# Fitting a minibinder to a winged helix protein from Sphingomonas

The surface this binder covers is mostly helical, with nonpolar side chains set among charged and polar ones. It belongs to a winged helix DNA-binding protein from Sphingomonas, possibly a single domain of that protein.

Target: MASELRLVSAQWSILLDLFISAFERRAVPTGDACLASSAPHSTALRHVIFLMEAGYVTRLPDPEDARRTLVGLTPKGLDFVGGCLQAEFDALKAALAGRID

Starting minibinder, 91 residues: SAAEAWRERASRMSEEQFYGLYLLARIRVRIARERGESPEEARRRARRLGEALARVRDDEELMRVLREYLGEGVEFTEEELRELVEMLRRR

In silico complex, binder last:
Amino acid sequence: MASELRLVSAQWSILLDLFISAFERRAVPTGDACLASSAPHSTALRHVIFLMEAGYVTRLPDPEDARRTLVGLTPKGLDFVGGCLQAEFDALKAALAGRID
Amino acid sequence: SAAEAWRERASRMSEEQFYGLYLLARIRVRIARERGESPEEARRRARRLGEALARVRDDEELMRVLREYLGEGVEFTEEELRELVEMLRRR
Repeated sequence: MASELRLVSAQWSILLDLFISAFERRAVPTGDACLASSAPHSTALRHVIFLMEAGYVTRLPDPEDARRTLVGLTPKGLDFVGGCLQAEFDALKAALAGRID
Repeated sequence: SAAEAWRERASRMSEEQFYGLYLLARIRVRIARERGESPEEARRRARRLGEALARVRDDEELMRVLREYLGEGVEFTEEELRELVEMLRRR
């Protein structure tokens, strides 16, 4: 229970950072994605690998530096994060509309 | 770039919709990083915001409530906050 919730939180942080980066058109090296979880590097890397195995994250070649591996959201990952955020956005709209009614 | 490729895949969303989700994502990532909170704690905070928004009477009060929810350290311009408010009020 507690470790499952913590894994979800750290994985969610990584996914959110990659969503933000996609909007900002910012390339994300794997190390930077790991920093988004606030977990120790080896633990954060396992989260990234888990997200890749789940189909939410993929490795991308870096055309400007072949020594780096970039990471980004897959279409499935983008839809997942965007869907969660959209559901929250819609709930906030509904709450605000109920107030104005 | 890789970020551009993913943004192009999100083209089914309007640019304004994507921007609204981006602003919300910035709120969520900050909360997740600073507090290490459980999903339940995150839902409780979101509920408190919804309750505060239900009491808002005008745009000035809405802006104040959103600034309080965002907290110190999340830098939204006044324009970004107005755009978020407009997107939230859109029917």

All structures and binding outcomes here are computed, and none has been measured. Each trial is made on the running best and compared with it. Residues belong to the binder unless marked as the target's.

## Trial 1: Y19N+R33Y

Q: What happens with Y19N+R33Y, both in helix 2?

A: The pair is predicted to be neutral and is dropped. N19 gives up the tyrosine's contact with target F23, while Y33 trades a salt bridge to target D17 for contact with target S38. Neither original interaction appears indispensable here.

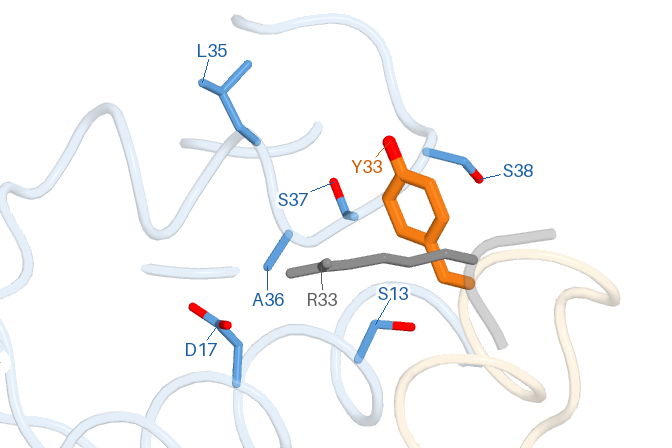
R33Y near target D17 and S38, with the old side chain gray, the new one orange and target residues blue. Dashes in these pictures mark polar contacts in a single prediction; the text counts only contacts that most of the models share.

## Trial 2: W6F+A54W

Q: How does W6F+A54W fare in helices 1 and 3?

A: No real change is expected, so the start stands. W6 only grazes target A22 and L78, and F6 settles against that alanine. W54 keeps a backbone hydrogen bond to target R99 and adds packing there and at target G98, without evident reward.

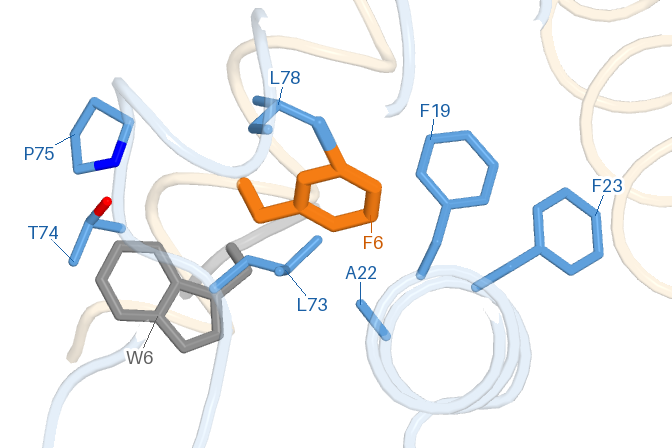
W6F beside target F19, A22, F23 and L78.

## Trial 3: E15I+L49F

Q: Does E15I+L49F, in helices 2 and 3, matter?

A: It is predicted to be neutral and is not kept. Neither residue at position 15 holds onto the target. F49 loses the leucine's contact with target L92, showing that a bigger side chain need not touch more.

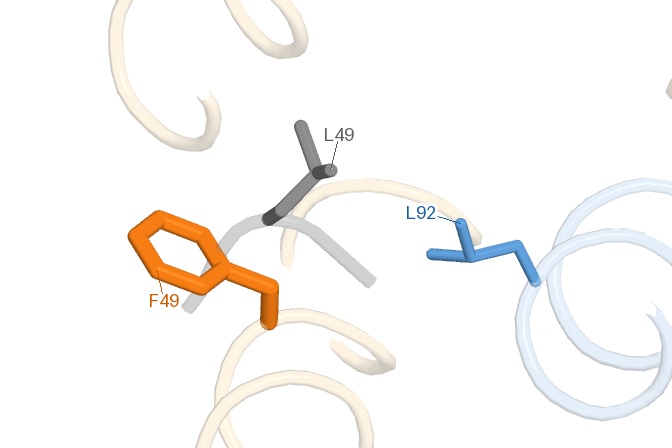
L49F with target L92.

## Trial 4: L62M+R89A

Q: What about L62M+R89A, in helices 4 and 5?

A: Predicted binding stays about level, and the start remains. The flexible M62 meets target L96 more fully than leucine does, while A89 abandons target I100 and merely brushes target L96. Gain and loss may cancel.

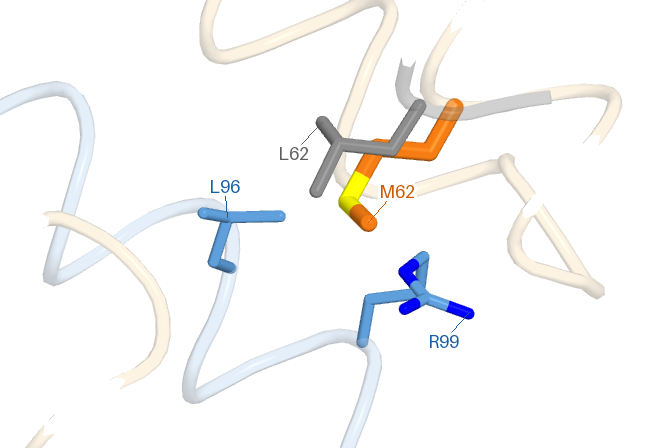
L62M near target L96 and R99, with the old binder laid onto the new pose.

## Trial 5: A42S+G50A

Q: What comes of A42S+G50A, both in helix 3?

A: This is expected to help greatly and becomes the running best. Position 42, previously out of contact, now hydrogen-bonds through its serine to target W12. A50 extends glycine's light touch on target A95 to target A91 and L92. Alanine also favors helices more than glycine does, but neither replacement can be credited alone.

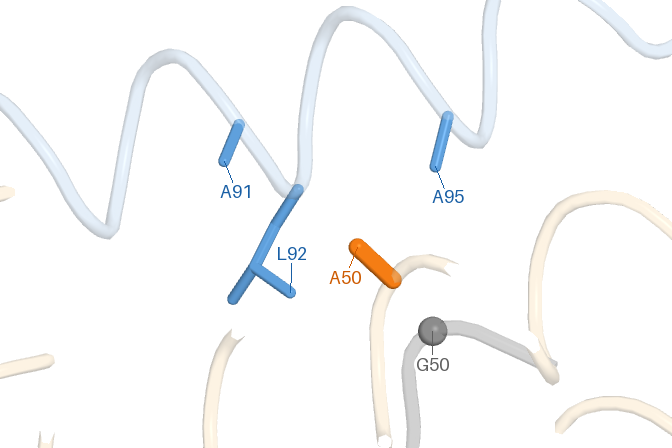
G50A facing target A91, L92 and A95.

## Trial 6: L24I+A50S

Q: Where does L24I+A50S, in helices 2 and 3, lead?

A: The pair is predicted to be strongly deleterious and is discarded. I24 retains leucine's partners, target L85, E88 and F89. S50 slips away from target L92, and the bond from S42 to target W12 disappears. A hydroxyl may suit this nonpolar patch poorly, or isoleucine's branching may disturb the fit.

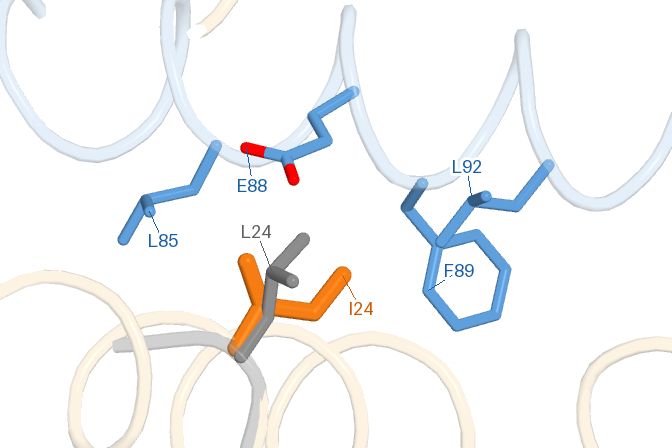
L24I against target L85, E88, F89 and L92.

## Trial 7: I27R+E37M

Q: What follows from I27R+E37M, in helix 2 and the next loop?

A: It is expected to hurt badly, so the running best holds. Position 27 has no lasting target contact either way, and M37 skims target S9 but, unlike glutamate, misses target W12. Yet the binder shifts, losing contacts with target S13, E88 and F89. The new charge at 27 might unsettle the binder's own packing.

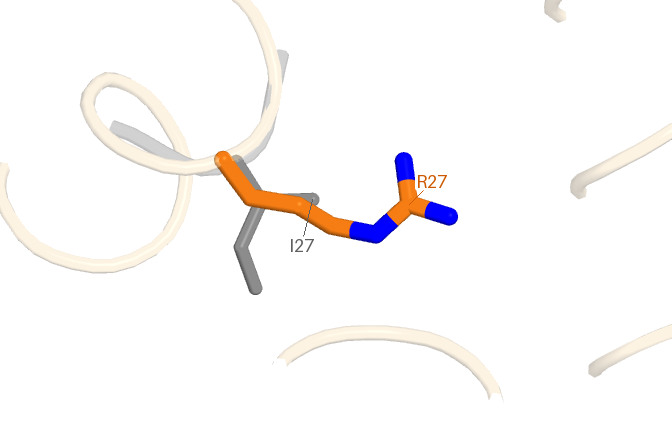
I27R, with no target residue close enough to draw.

## Trial 8: A32L+G36A+L88R

Q: How does A32L+G36A+L88R do, across helix 2, a loop and helix 5?

A: The set is predicted to be deleterious and is rejected. L32 adds target W12 to its contact with target S13, but A36 loses glycine's backbone hydrogen bond to target S9. R88 keeps target L96, releases target F89, L92 and K93, and approaches target R99. Lost packing and like-charge repulsion are plausible costs.

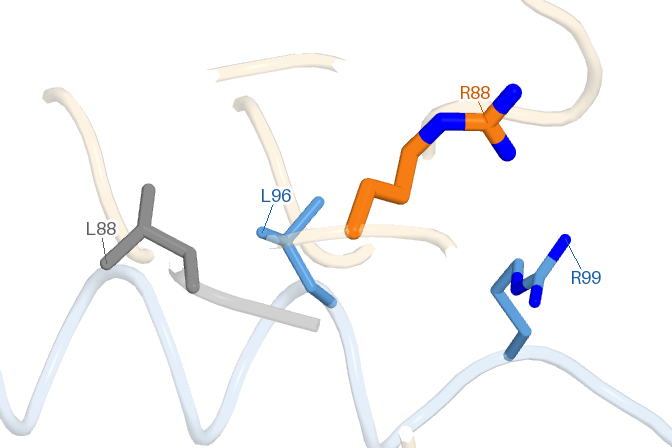
L88R near target L96 and R99, with the old binder laid onto the new pose.

## Trial 9: A3I+Q17V

Q: What does A3I+Q17V do in helices 1 and 2?

A: It is predicted to be beneficial and becomes the running best. Where alanine hardly reaches target A22, I3 nestles among target F19, A22, F23 and L78. V17 rests on target F89, which glutamine only brushes. W6 also gains a hydrogen bond to target D79, and Y69 one to target E88. Better nonpolar coverage probably contributes.

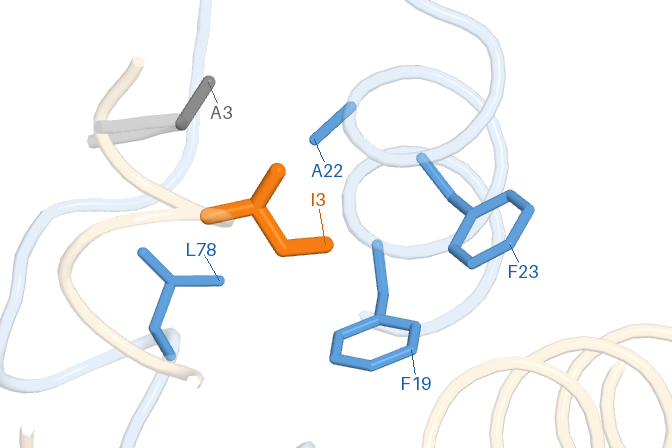
A3I among target F19, A22, F23 and L78.

## Trial 10: W6F+L88I

Q: What happens when W6F returns in W6F+L88I?

A: The combination is expected to hurt severely and is dropped. F6 still lies against target F19, L78, D79 and G82, but cannot make tryptophan's hydrogen bonds to target D79 and the target L78 backbone. I88 keeps leucine's partners. W6 lacked those bonds in trial 2, which could explain the tolerance there, though isoleucine may share the blame here.

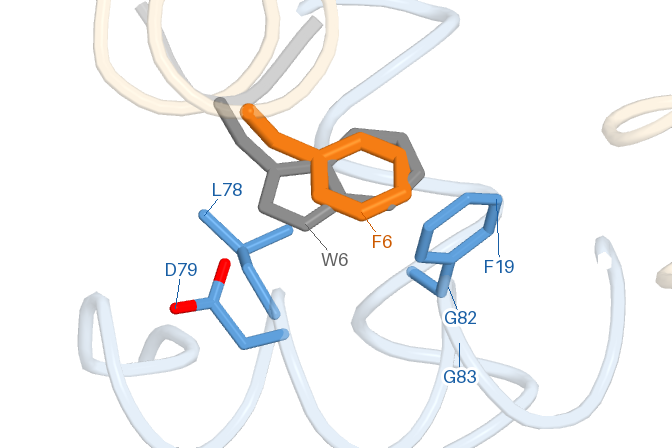
W6F beside target F19, L78, D79 and G82.

## Trial 11: W6Y+L24N+P39N

Q: What is the effect of W6Y+L24N+P39N, spanning helices 1 to 3?

A: It is predicted to be highly deleterious, and the running best stays. Y6 bonds to the backbone of target G82, losing tryptophan's bonds and target F19. N24 hydrogen-bonds to target E88 but leaves target F89. N39 retains proline's contacts and adds bonds to the backbone of target L5 and L7. New hydrogen bonds apparently fail to offset the losses.

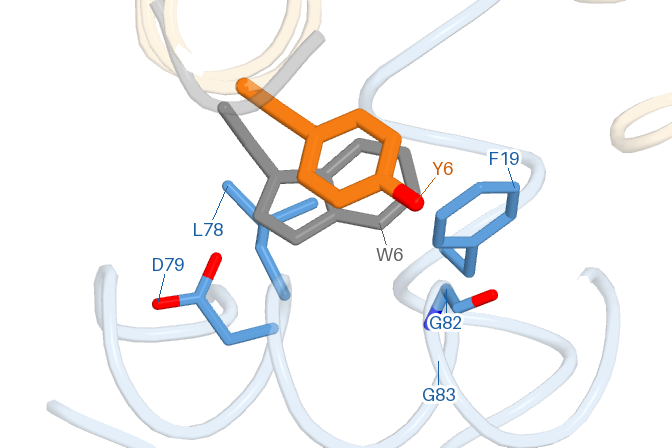
W6Y near target F19, L78, D79 and G82.

## Trial 12: L21Y+G36A+A54Y

Q: And L21Y+G36A+A54Y, in helix 2, a loop and helix 3?

A: This is expected to hurt and is set aside. Y21 keeps target Q86 and F89 but loses target L85, perhaps because its ring fits less well than leucine. A36 still grazes target S9, and Y54 still meets target A95. G36A also appears in trial 8, so it remains a suspect.

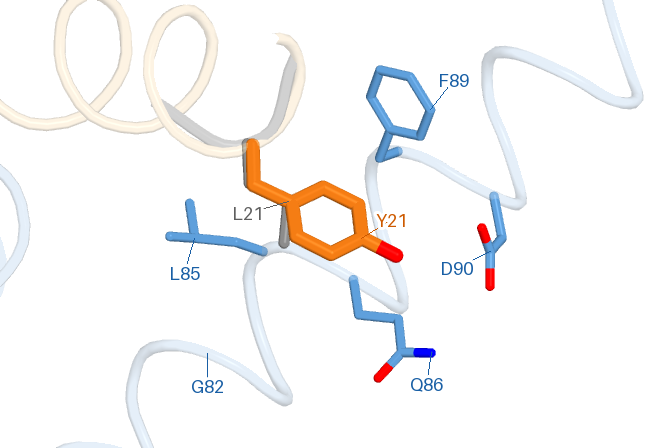
L21Y beside target L85, Q86 and F89.

## Trial 13: A10R+V29L+L62V

Q: How does A10R+V29L+L62V fare, in a loop and helices 2 and 4?

A: It is expected to help, giving a new running best. R10 reaches target Q86 with a hydrogen bond, where alanine makes no contact. The longer L29 adds target D17 to valine's partners, target S13, L16 and I20. V62 sits more firmly against target L96. Their separate shares are unknown, and the gain comes despite losing Y69's bond to target E88.

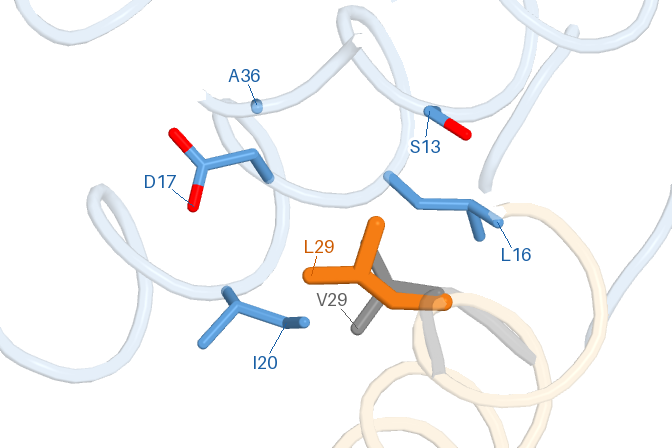
V29L against target S13, L16, D17 and I20.

## Trial 14: R28I+A54G

Q: What does R28I+A54G change in helices 2 and 3?

A: It is predicted to be neutral and is not adopted. I28 forfeits the salt bridge to target E88, keeps target L16 and picks up target W12. G54 brushes target A95 just as alanine does. The salt bridge seems replaceable.

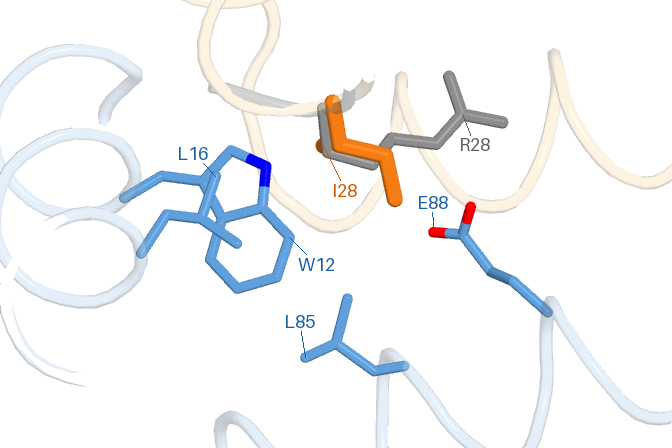
R28I among target W12, L16, L85 and E88.

## Trial 15: Y22H+R57E

Q: What results from Y22H+R57E, in helix 2 and a loop?

A: Little difference is expected, so the running best remains. H22 loses target I20 but preserves contact with target F23 and the hydrogen bond to target E24, suggesting that either polar ring serves. E57 sheds only a faint contact with target G98.

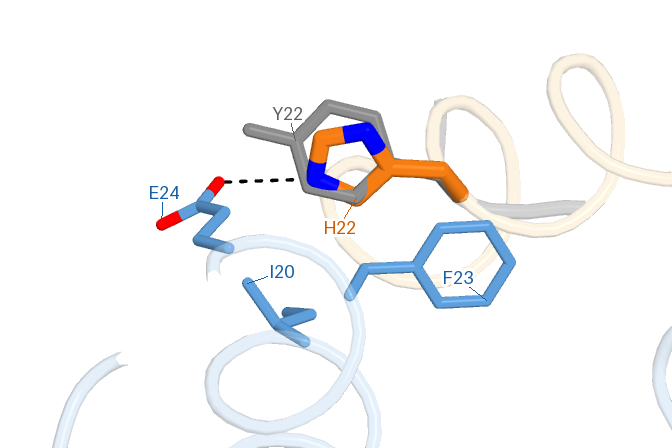
Y22H with target I20, F23 and E24.

## Trial 16: R28A+S38T+R90E

Q: Does R28A+S38T+R90E, in helix 2 and two loops, alter anything?

A: The prediction is neutral, and the set is dropped. A28 keeps target L16 without the salt bridge. T38 meets target V8, where serine only skims neighboring residues. E90 retains the hydrogen bond to target K93, as befits a backbone interaction.

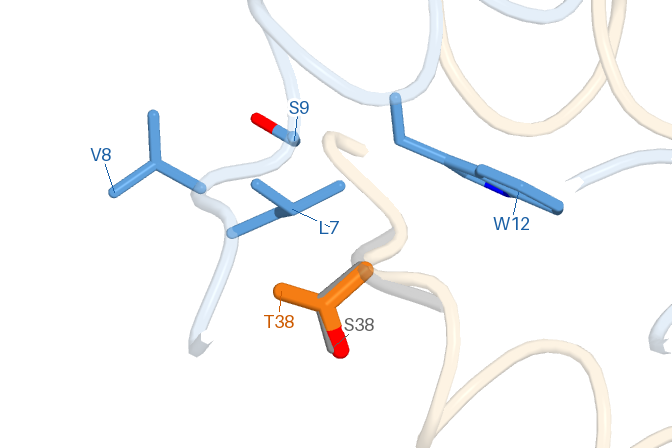
S38T near target L7, V8, S9 and W12.

## Trial 17: I3V+L88A

Q: What comes of I3V+L88A, in helices 1 and 5?

A: The pair is predicted to be deleterious and is discarded. V3 keeps isoleucine's partners, but A88 no longer reaches target L96, and W6 loses its bond to the target L78 backbone. Shorter side chains may fill these nonpolar patches less completely.

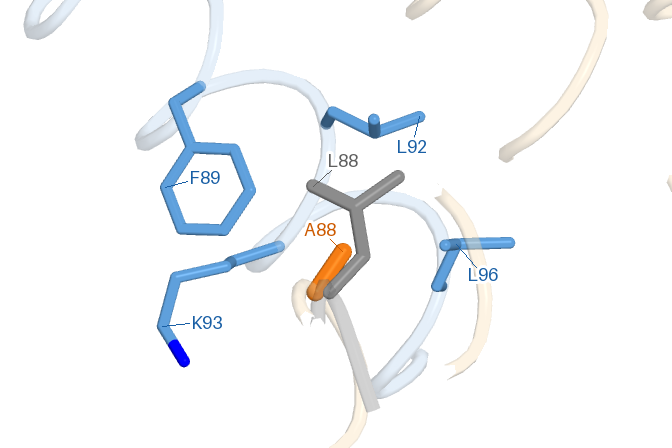
L88A facing target F89, L92, K93 and L96.

## The final design

The overall best comes from trial 13 and carries A3I+A10R+Q17V+V29L+A42S+G50A+L62V. It is predicted to bind far better than the start, with a confidently modelled interface.

Final sequence: SAIEAWRERRSRMSEEVFYGLYLLARIRLRIARERGESPEESRRRARRLAEALARVRDDEEVMRVLREYLGEGVEFTEEELRELVEMLRRR

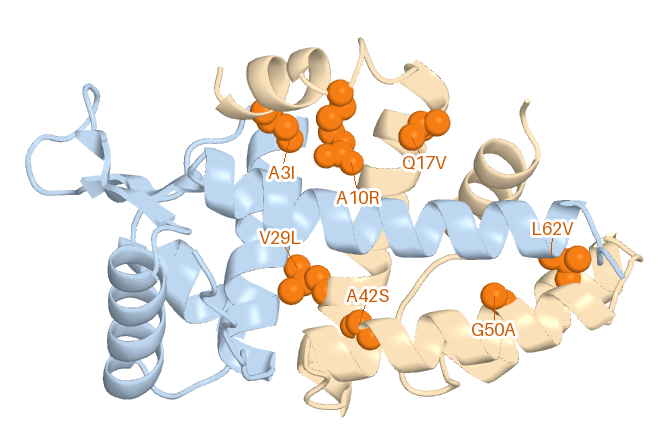
The final complex, with the target pale blue, the binder pale orange and side chains that differ from the start as orange spheres.

## What this target wants

The predictions favor broad nonpolar coverage, though every trial combines replacements, so individual preferences are inferred. I3 fills the patch around target F19 and F23. V17, L21 and L24 gather at target F89, and L29 covers target L16 and I20. L88, with L53 and V62, covers the stretch from target F89 to L96, while a small A50 fits beside target A91.

Among polar contacts, the favored design has tryptophan at 6, which both packs and hydrogen-bonds near target D79, and arginine at 10, reaching target Q86. It also keeps S42, although that serine's bond to target W12 is not evident in the final model. Positions 22 and 28 appear more forgiving.

The predictions argue against smaller rings at 6 once its hydrogen bonds form, polar side chains at 24 or 50, a bulky ring at 21, charge at 27, and replacing G36 or L88. Extra hydrogen bonds are not expected to rescue a design that gives up close nonpolar fit.